The target was a Sel1 repeat family protein from Nitrospiraceae.

Target sequence: MPQDYVQARQWYEKAAIQGDESAQYNLGLLYANGWGVPQDYVQARQWFEKAAVQRDAKAQHSLGLLYAKGQGVSQDFVQAYMWYSLAIANGEKEGAIIRDALVKRMTPAQIAEAQKRAREWKPKTNAQRPTP

Starting nanobody, numbered sequentially along the chain: QVQLQESGGGLVQAGGSLRLSCAASGSLFGLLYMDWDRQAPGKQRELVATILIYDVTKYADSVKGRFTISRDNAKNTVYLQMNSLKPEDTAVYYCNAAILIGGSRRRNYWGQGTQVTVSS

Predicted structure:
Amino acid sequence: MPQDYVQARQWYEKAAIQGDESAQYNLGLLYANGWGVPQDYVQARQWFEKAAVQRDAKAQHSLGLLYAKGQGVSQDFVQAYMWYSLAIANGEKEGAIIRDALVKRMTPAQIAEAQKRAREWKPKTNAQRPTP
Amino acid sequence: QVQLQESGGGLVQAGGSLRLSCAASGSLFGLLYMDWDRQAPGKQRELVATILIYDVTKYADSVKGRFTISRDNAKNTVYLQMNSLKPEDTAVYYCNAAILIGGSRRRNYWGQGTQVTVSS
Repeated sequence: MPQDYVQARQWYEKAAIQGDESAQYNLGLLYANGWGVPQDYVQARQWFEKAAVQRDAKAQHSLGLLYAKGQGVSQDFVQAYMWYSLAIANGEKEGAIIRDALVKRMTPAQIAEAQKRAREWKPKTNAQRPTP
Repeated sequence: QVQLQESGGGLVQAGGSLRLSCAASGSLFGLLYMDWDRQAPGKQRELVATILIYDVTKYADSVKGRFTISRDNAKNTVYLQMNSLKPEDTAVYYCNAAILIGGSRRRNYWGQGTQVTVSS
């Protein structure tokens, strides 16, 4: 296990516990890839979710990937589409390729529901973020 | 790091079949799609087939109906089944993976290529 990943994990953990959404995203990546920790999609999902509700676009895209593949959560195309759409709106434009591919696997009712969820989605407030 | 290793190329008579394999090592988290491209002598590299998440596939018009791209997630391997081969299919075939990790830009990883030669 590369020493650089172990040190990075320790730094990301400290910031992630303080609510830093970029650190939460990076910690999720370490778990998703098994870098510096054993691979664990449940842990990856939990950390991506914390960052995603704070509008981290990379975390939103990654959470969409987990829902689309059913890794660390039950497969759910409606949730995947919603998270991809939020990520795209927040700057992850390359995610459009994957969201458009997902549409071919969804019913019109599923697409409408996902679009509704994306329109109605609200970010998490600072009152829910741990303070130093 | 993602590393790609192609195999399965060779010499085949026109009308024959080959199956190319592209084995991936390293993490594929964030994978957007994998491609097969080809480059014939003196020509530009061209896209042959793409496989996206959920096995959504796209093909160049020149190979549609003859080539099939597929994936075995258990082996982290993408295949290109090539049927009804023609001399104009002669080229070096390259595997490519496009991965979006932690940024606004995708990264592309390429294999070394495998030669396919179709004799008349």

All structures and binding effects described here were computed, and however plausible, none was measured.

## Design 1: CDR1

Phe29→Val weakened the modelled interaction. The binder's phenylalanine had nestled among target Leu29, Ala32, Phe48, Ser62, Leu65 and Leu66, whereas the variant could not be placed reliably. Valine was probably too small to fill this largely hydrophobic pocket.

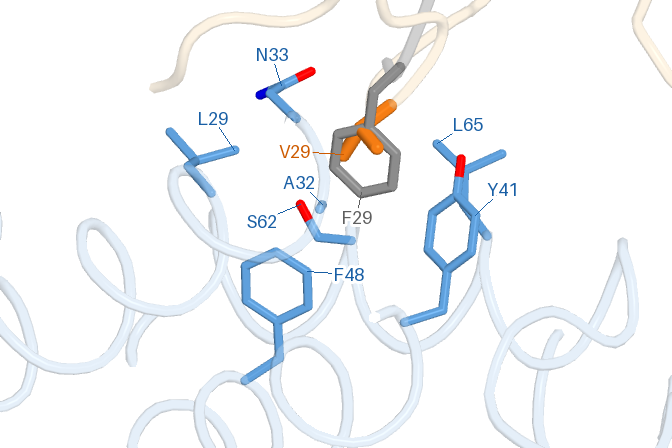
Phe29→Val near target Leu29, Phe48 and Leu65, with the old side chain gray, the new one orange and target residues blue. Throughout, dashed lines are the polar contacts of just the one model drawn; the discussion ignores those that don't recur across predictions.

## Design 2: CDR1

Ser27→Glu left computed binding essentially unchanged and was not kept. Serine had hydrogen-bonded to target Asn33, while glutamate lay against target Trp35 instead, suggesting that the bond was replaceable.

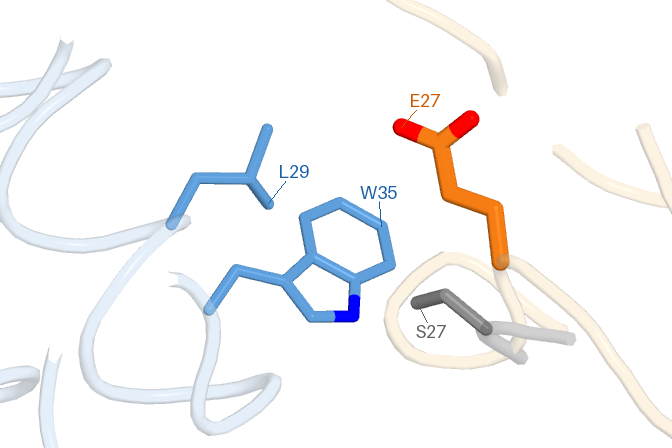
Ser27→Glu with target Leu29 and Trp35, the old binder superimposed on the new pose.

## Design 3: CDR3

With Ser104→Lys, predicted binding held level, and the starting design remained the running best. Serine had only grazed target Glu92 and Glu94. Lysine contacted Glu92 and hydrogen-bonded to it through the binder's backbone, but formed no salt bridge despite the complementary charge.

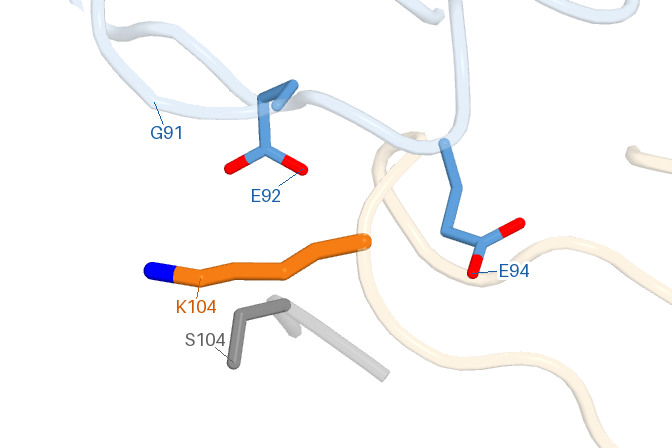
Ser104→Lys beside target Gly91, Glu92 and Glu94.

## Design 4: CDR3

Ala98→Gly brought a predicted loss. The alanine had no persistent contact with the target and the variant's placement was uncertain, so contacts do not explain the result. Glycine may have loosened the base of the loop.

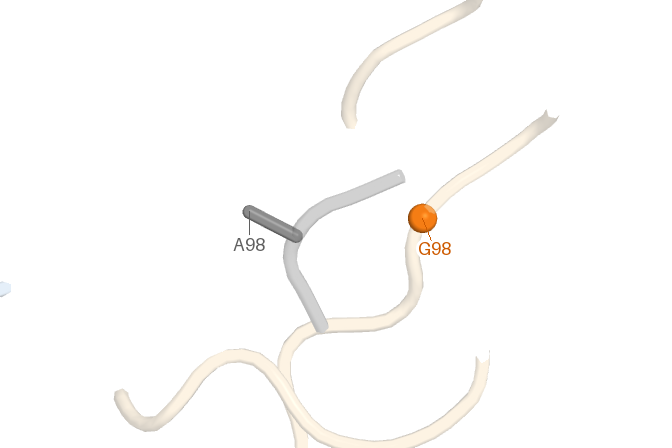
Ala98→Gly, with no target residue near enough to be drawn.

## Design 5: CDR2 and CDR3

Computed binding went down with Tyr54→Gln/Gly102→Ser. Tyrosine had rested against target Ala68, Leu102 and Arg105, its backbone hydrogen-bonding to the arginine, while glycine had skimmed target Tyr25 and Lys58. No dependable binding mode emerged. Polar glutamine may have suited the partly nonpolar site poorly, or serine may have constrained CDR3.

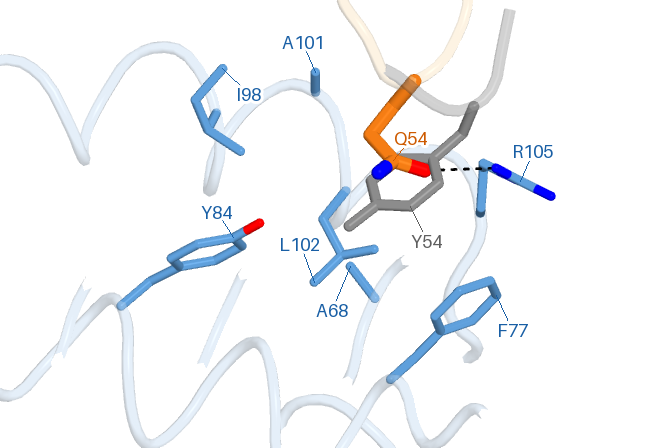
Tyr54→Gln near target Ala68, Leu102 and Arg105.

## Design 6: CDR1 and CDR3

Ser27→Ile/Leu100→Glu made the modelled interaction weaker. Serine had bonded to target Asn33, and leucine had lain against target His61, Glu92 and Glu94, but the variant's position was unresolved. Placing an acid beside two glutamates could have caused repulsion, although the isoleucine may also have contributed.

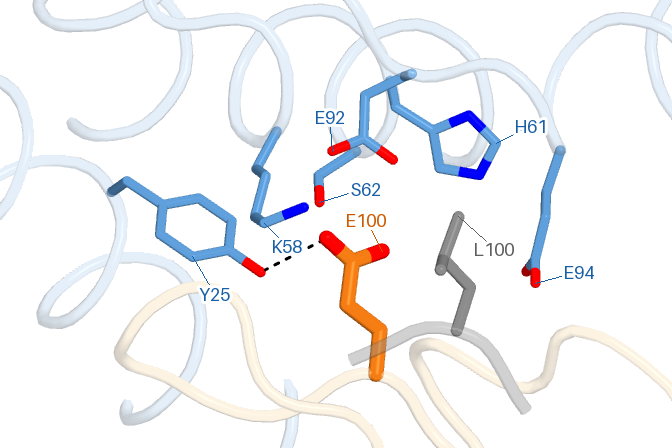
Leu100→Glu near target His61, Glu92 and Glu94.

## Design 7: CDR3

A predicted loss followed Gly103→Arg. Glycine had made only glancing contact with target Lys58 and Glu92, and the variant had no trustworthy pose. Arginine might have crowded the loop or been repelled by that lysine.

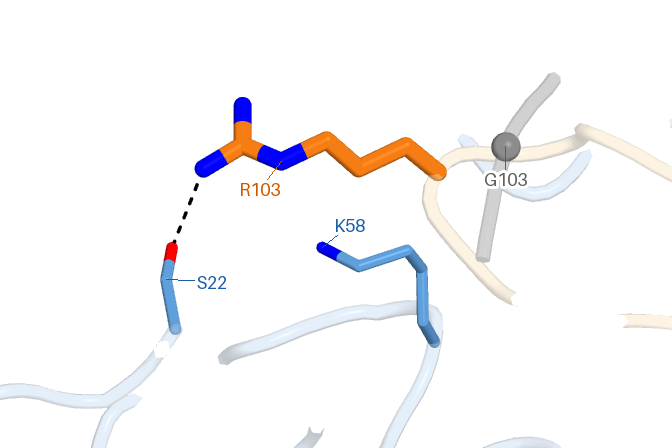
Gly103→Arg with target Ser22 and Lys58.

## Design 8: CDR1

Tyr33→Pro lowered computed binding. Tyrosine had merely brushed target Ile97, so losing that contact hardly accounts for a variant that could not be positioned with confidence. Proline, which restricts the backbone and lacks an amide hydrogen, may have distorted the end of CDR1.

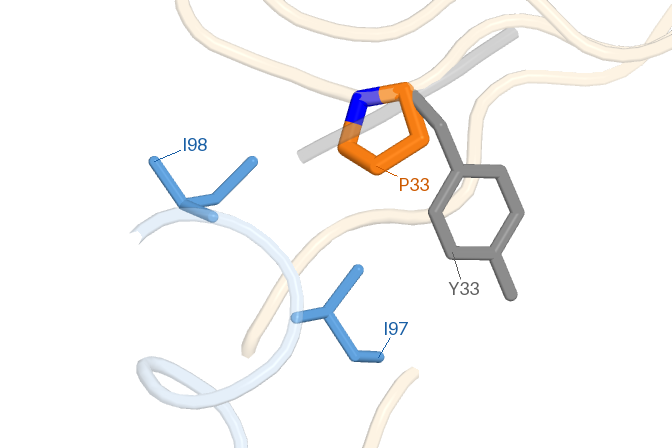
Tyr33→Pro near target Ile97 and Ile98, the variant superimposed on the earlier pose.

## Design 9: CDR1 and CDR3

The modelled interaction grew weaker with Phe29→Met/Leu100→Asn, leaving the starting design as the running best. Phenylalanine had occupied the pocket around target Phe48, and leucine had covered target His61, Glu92 and Glu94. The new pose was unreliable. Exchanging a rigid ring for a flexible chain, or a nonpolar group for an amide, could each have cost packing.

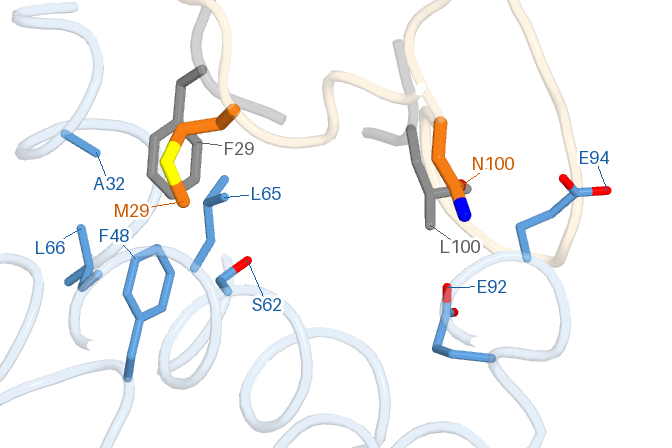
Phe29→Met/Leu100→Asn with target residues including Phe48, Leu65, Glu92 and Glu94.

## Design 10: CDR2

Tyr54→Val produced a large predicted gain and became the running best. Valine kept the contact with target Leu102 and the backbone hydrogen bond to target Arg105, but lay against target Ala101 rather than Ala68. Binder Leu52 also reached target Ile98, and the backbone of binder Asp55 bonded to Arg105, while binder Ser27 left target Asn33. The compact, nonpolar side chain apparently let CDR2 settle more snugly against the helix.

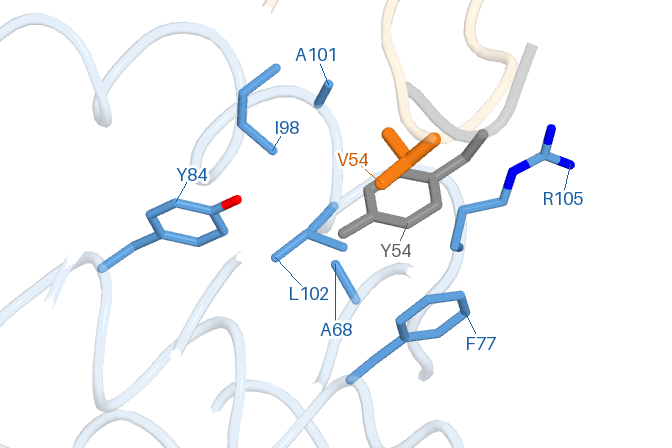
Tyr54→Val near target Ala68, Ala101, Leu102 and Arg105.

## Design 11: CDR1 and CDR2

Ser27→Leu/Val56→Tyr sent computed binding sharply down. In the running best, serine had hydrogen-bonded to target Trp35, and valine had sat against target Ala101 and Lys104. The variant yielded no credible arrangement. Leucine's side chain could not make that bond, and tyrosine may have been too bulky, but their effects were not separated.

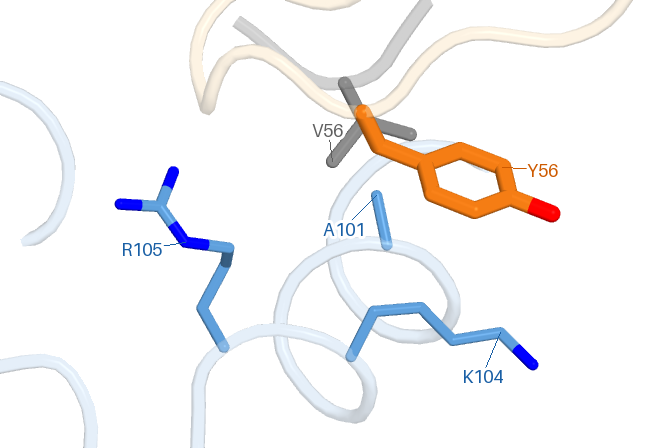
Val56→Tyr beside target Ala101, Lys104 and Arg105.

## Design 12: CDR1 and CDR2

Ser27→Trp/Leu52→Gln gave a much weaker modelled interaction. Tryptophan retained serine's contact with target Trp35 but hydrogen-bonded to target Asn33 instead. Glutamine abandoned leucine's partners, target Ile97 and Ile98, for Ala101. Binder Tyr33 also lost Ile97, although binder Val54 gained side contact with target Arg105. Reduced cover of the two isoleucines was a plausible cause, though not an isolated one.

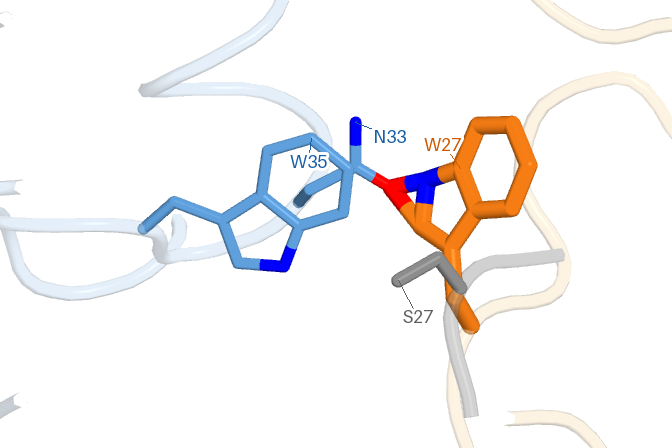
Ser27→Trp with target Asn33 and Trp35.

## Design 13: CDR1

Computed binding went up with Gly30→Met/Tyr33→Phe, and both edits joined Val54 in the running best. Glycine had scarcely reached target Leu65, whereas methionine lay against target His61. Phenylalanine touched target Ile97 more lightly than tyrosine had. The added methionine surface or the removal of the hydroxyl near a nonpolar residue may have helped, but neither was tested alone.

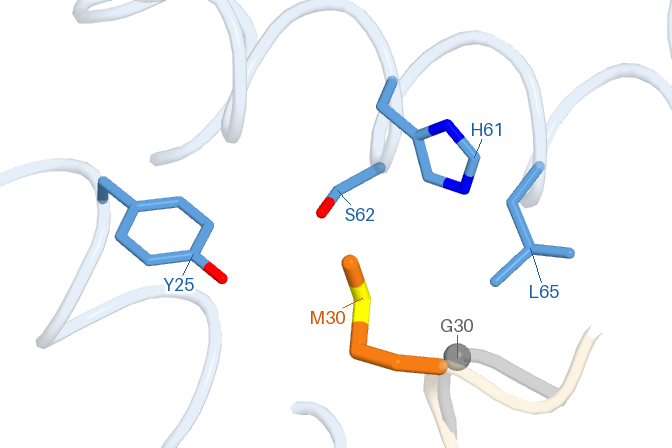
Gly30→Met near target Tyr25, His61, Ser62 and Leu65.

## Design 14: CDR1 and CDR3

Phe33→Pro/Leu100→Ile incurred a large predicted loss. Phenylalanine had been in slight contact with target Ile97, and leucine had rested on target His61 and Glu94, but the variant's binding mode was indeterminate. Proline had already been unfavorable alone in design 8, so isoleucine's different branching was not necessarily at fault.

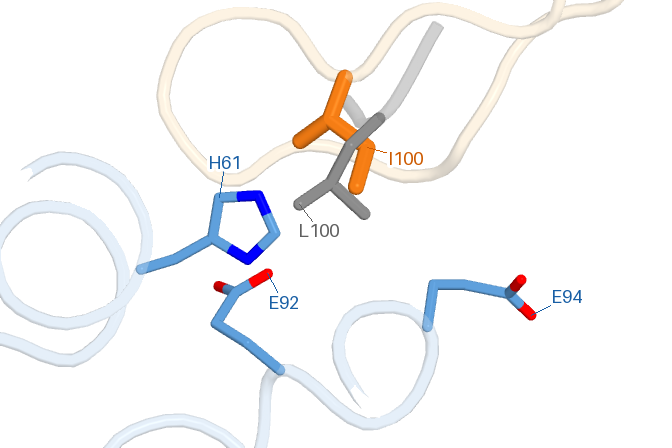
Leu100→Ile near target His61, Glu92 and Glu94, the variant superimposed on the earlier pose.

## Design 15: CDR2 and CDR3

The modelled interaction became far weaker with Leu52→Asn/Ser104→Asp. Leucine had covered target Ile97 and Ile98, and serine had by then formed hydrogen bonds to the backbone of target Gly91 and Lys93. No convincing pose was obtained. Asparagine put a polar group at a hydrophobic patch, and aspartate brought negative charge toward target Glu92 and Glu94, either of which could have been costly.

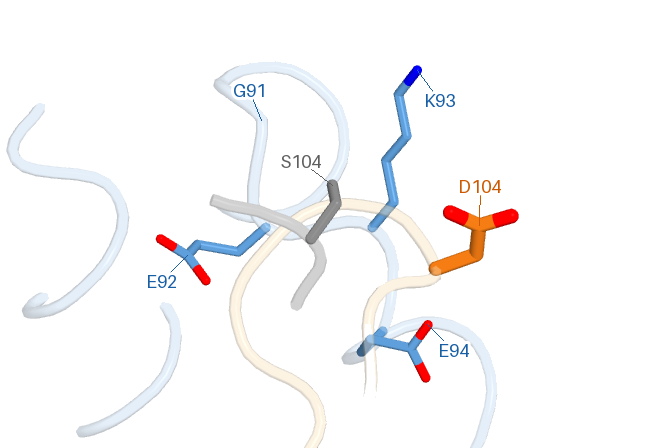
Ser104→Asp beside target Gly91, Glu92, Lys93 and Glu94, the variant superimposed on the earlier pose.

## Design 16: CDR3

Ser104→Gly strengthened the modelled interaction and was kept. In place of serine's bonds to the backbone of target Gly91 and Lys93, glycine's own backbone hydrogen-bonded to the Gly91 backbone and to target Glu92. The backbone of binder Ile53 also bonded to target Lys69, and binder Arg106 added close contact with target Glu94. Glycine's flexibility probably allowed a better fit between the loops than serine or lysine had offered.

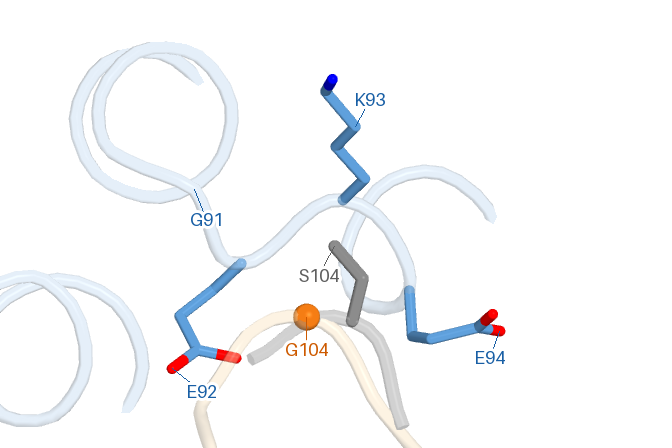
Ser104→Gly with target Gly91, Glu92, Lys93 and Glu94.

## What the predictions favored

The best design overall carried Gly30→Met/Tyr33→Phe/Tyr54→Val/Ser104→Gly. It showed a large predicted gain over the start, and its interface was modelled with confidence.

Final sequence: QVQLQESGGGLVQAGGSLRLSCAASGSLFMLLFMDWDRQAPGKQRELVATILIVDVTKYADSVKGRFTISRDNAKNTVYLQMNSLKPEDTAVYYCNAAILIGGGRRRNYWGQGTQVTVSS

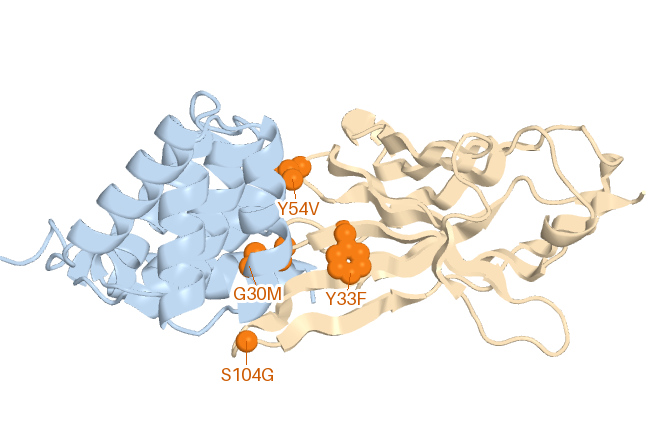
The final complex, with the target pale blue, the binder pale orange and the side chains that differ from the start as orange spheres.

The predictions favored nonpolar side chains of suitable size against the target's helices. Aromatic Phe29 of the binder filled the pocket around target Phe48, Leu65 and Leu66. Binder Leu32, Phe33, Leu52 and Ile53 covered target Ile97 and Ile98, while binder Met30 and Leu100 met target His61. Small valines at binder positions 54 and 56 fitted the stretch from target Ile98 to Lys104, with Val54 giving the clearest single gain.

The favored polar contacts came largely from the binder's backbone: Ile53 to target Lys69, Val54 to target Arg105, and Gly103 and Gly104 to the target's Gly91–Glu92 loop. Binder Arg106 supplied a salt bridge to target Glu94. Binder Arg71 remained near target Lys69, a like-charge pairing left untested.

In the binder, the predictions argued against valine at 29, proline at 33, glycine at 98 and arginine at 103. Evidence from paired edits alone also cautioned against polar residues at 52, 54 and 100, a bulky ring at 56, and acids facing the target's Glu92 and Glu94.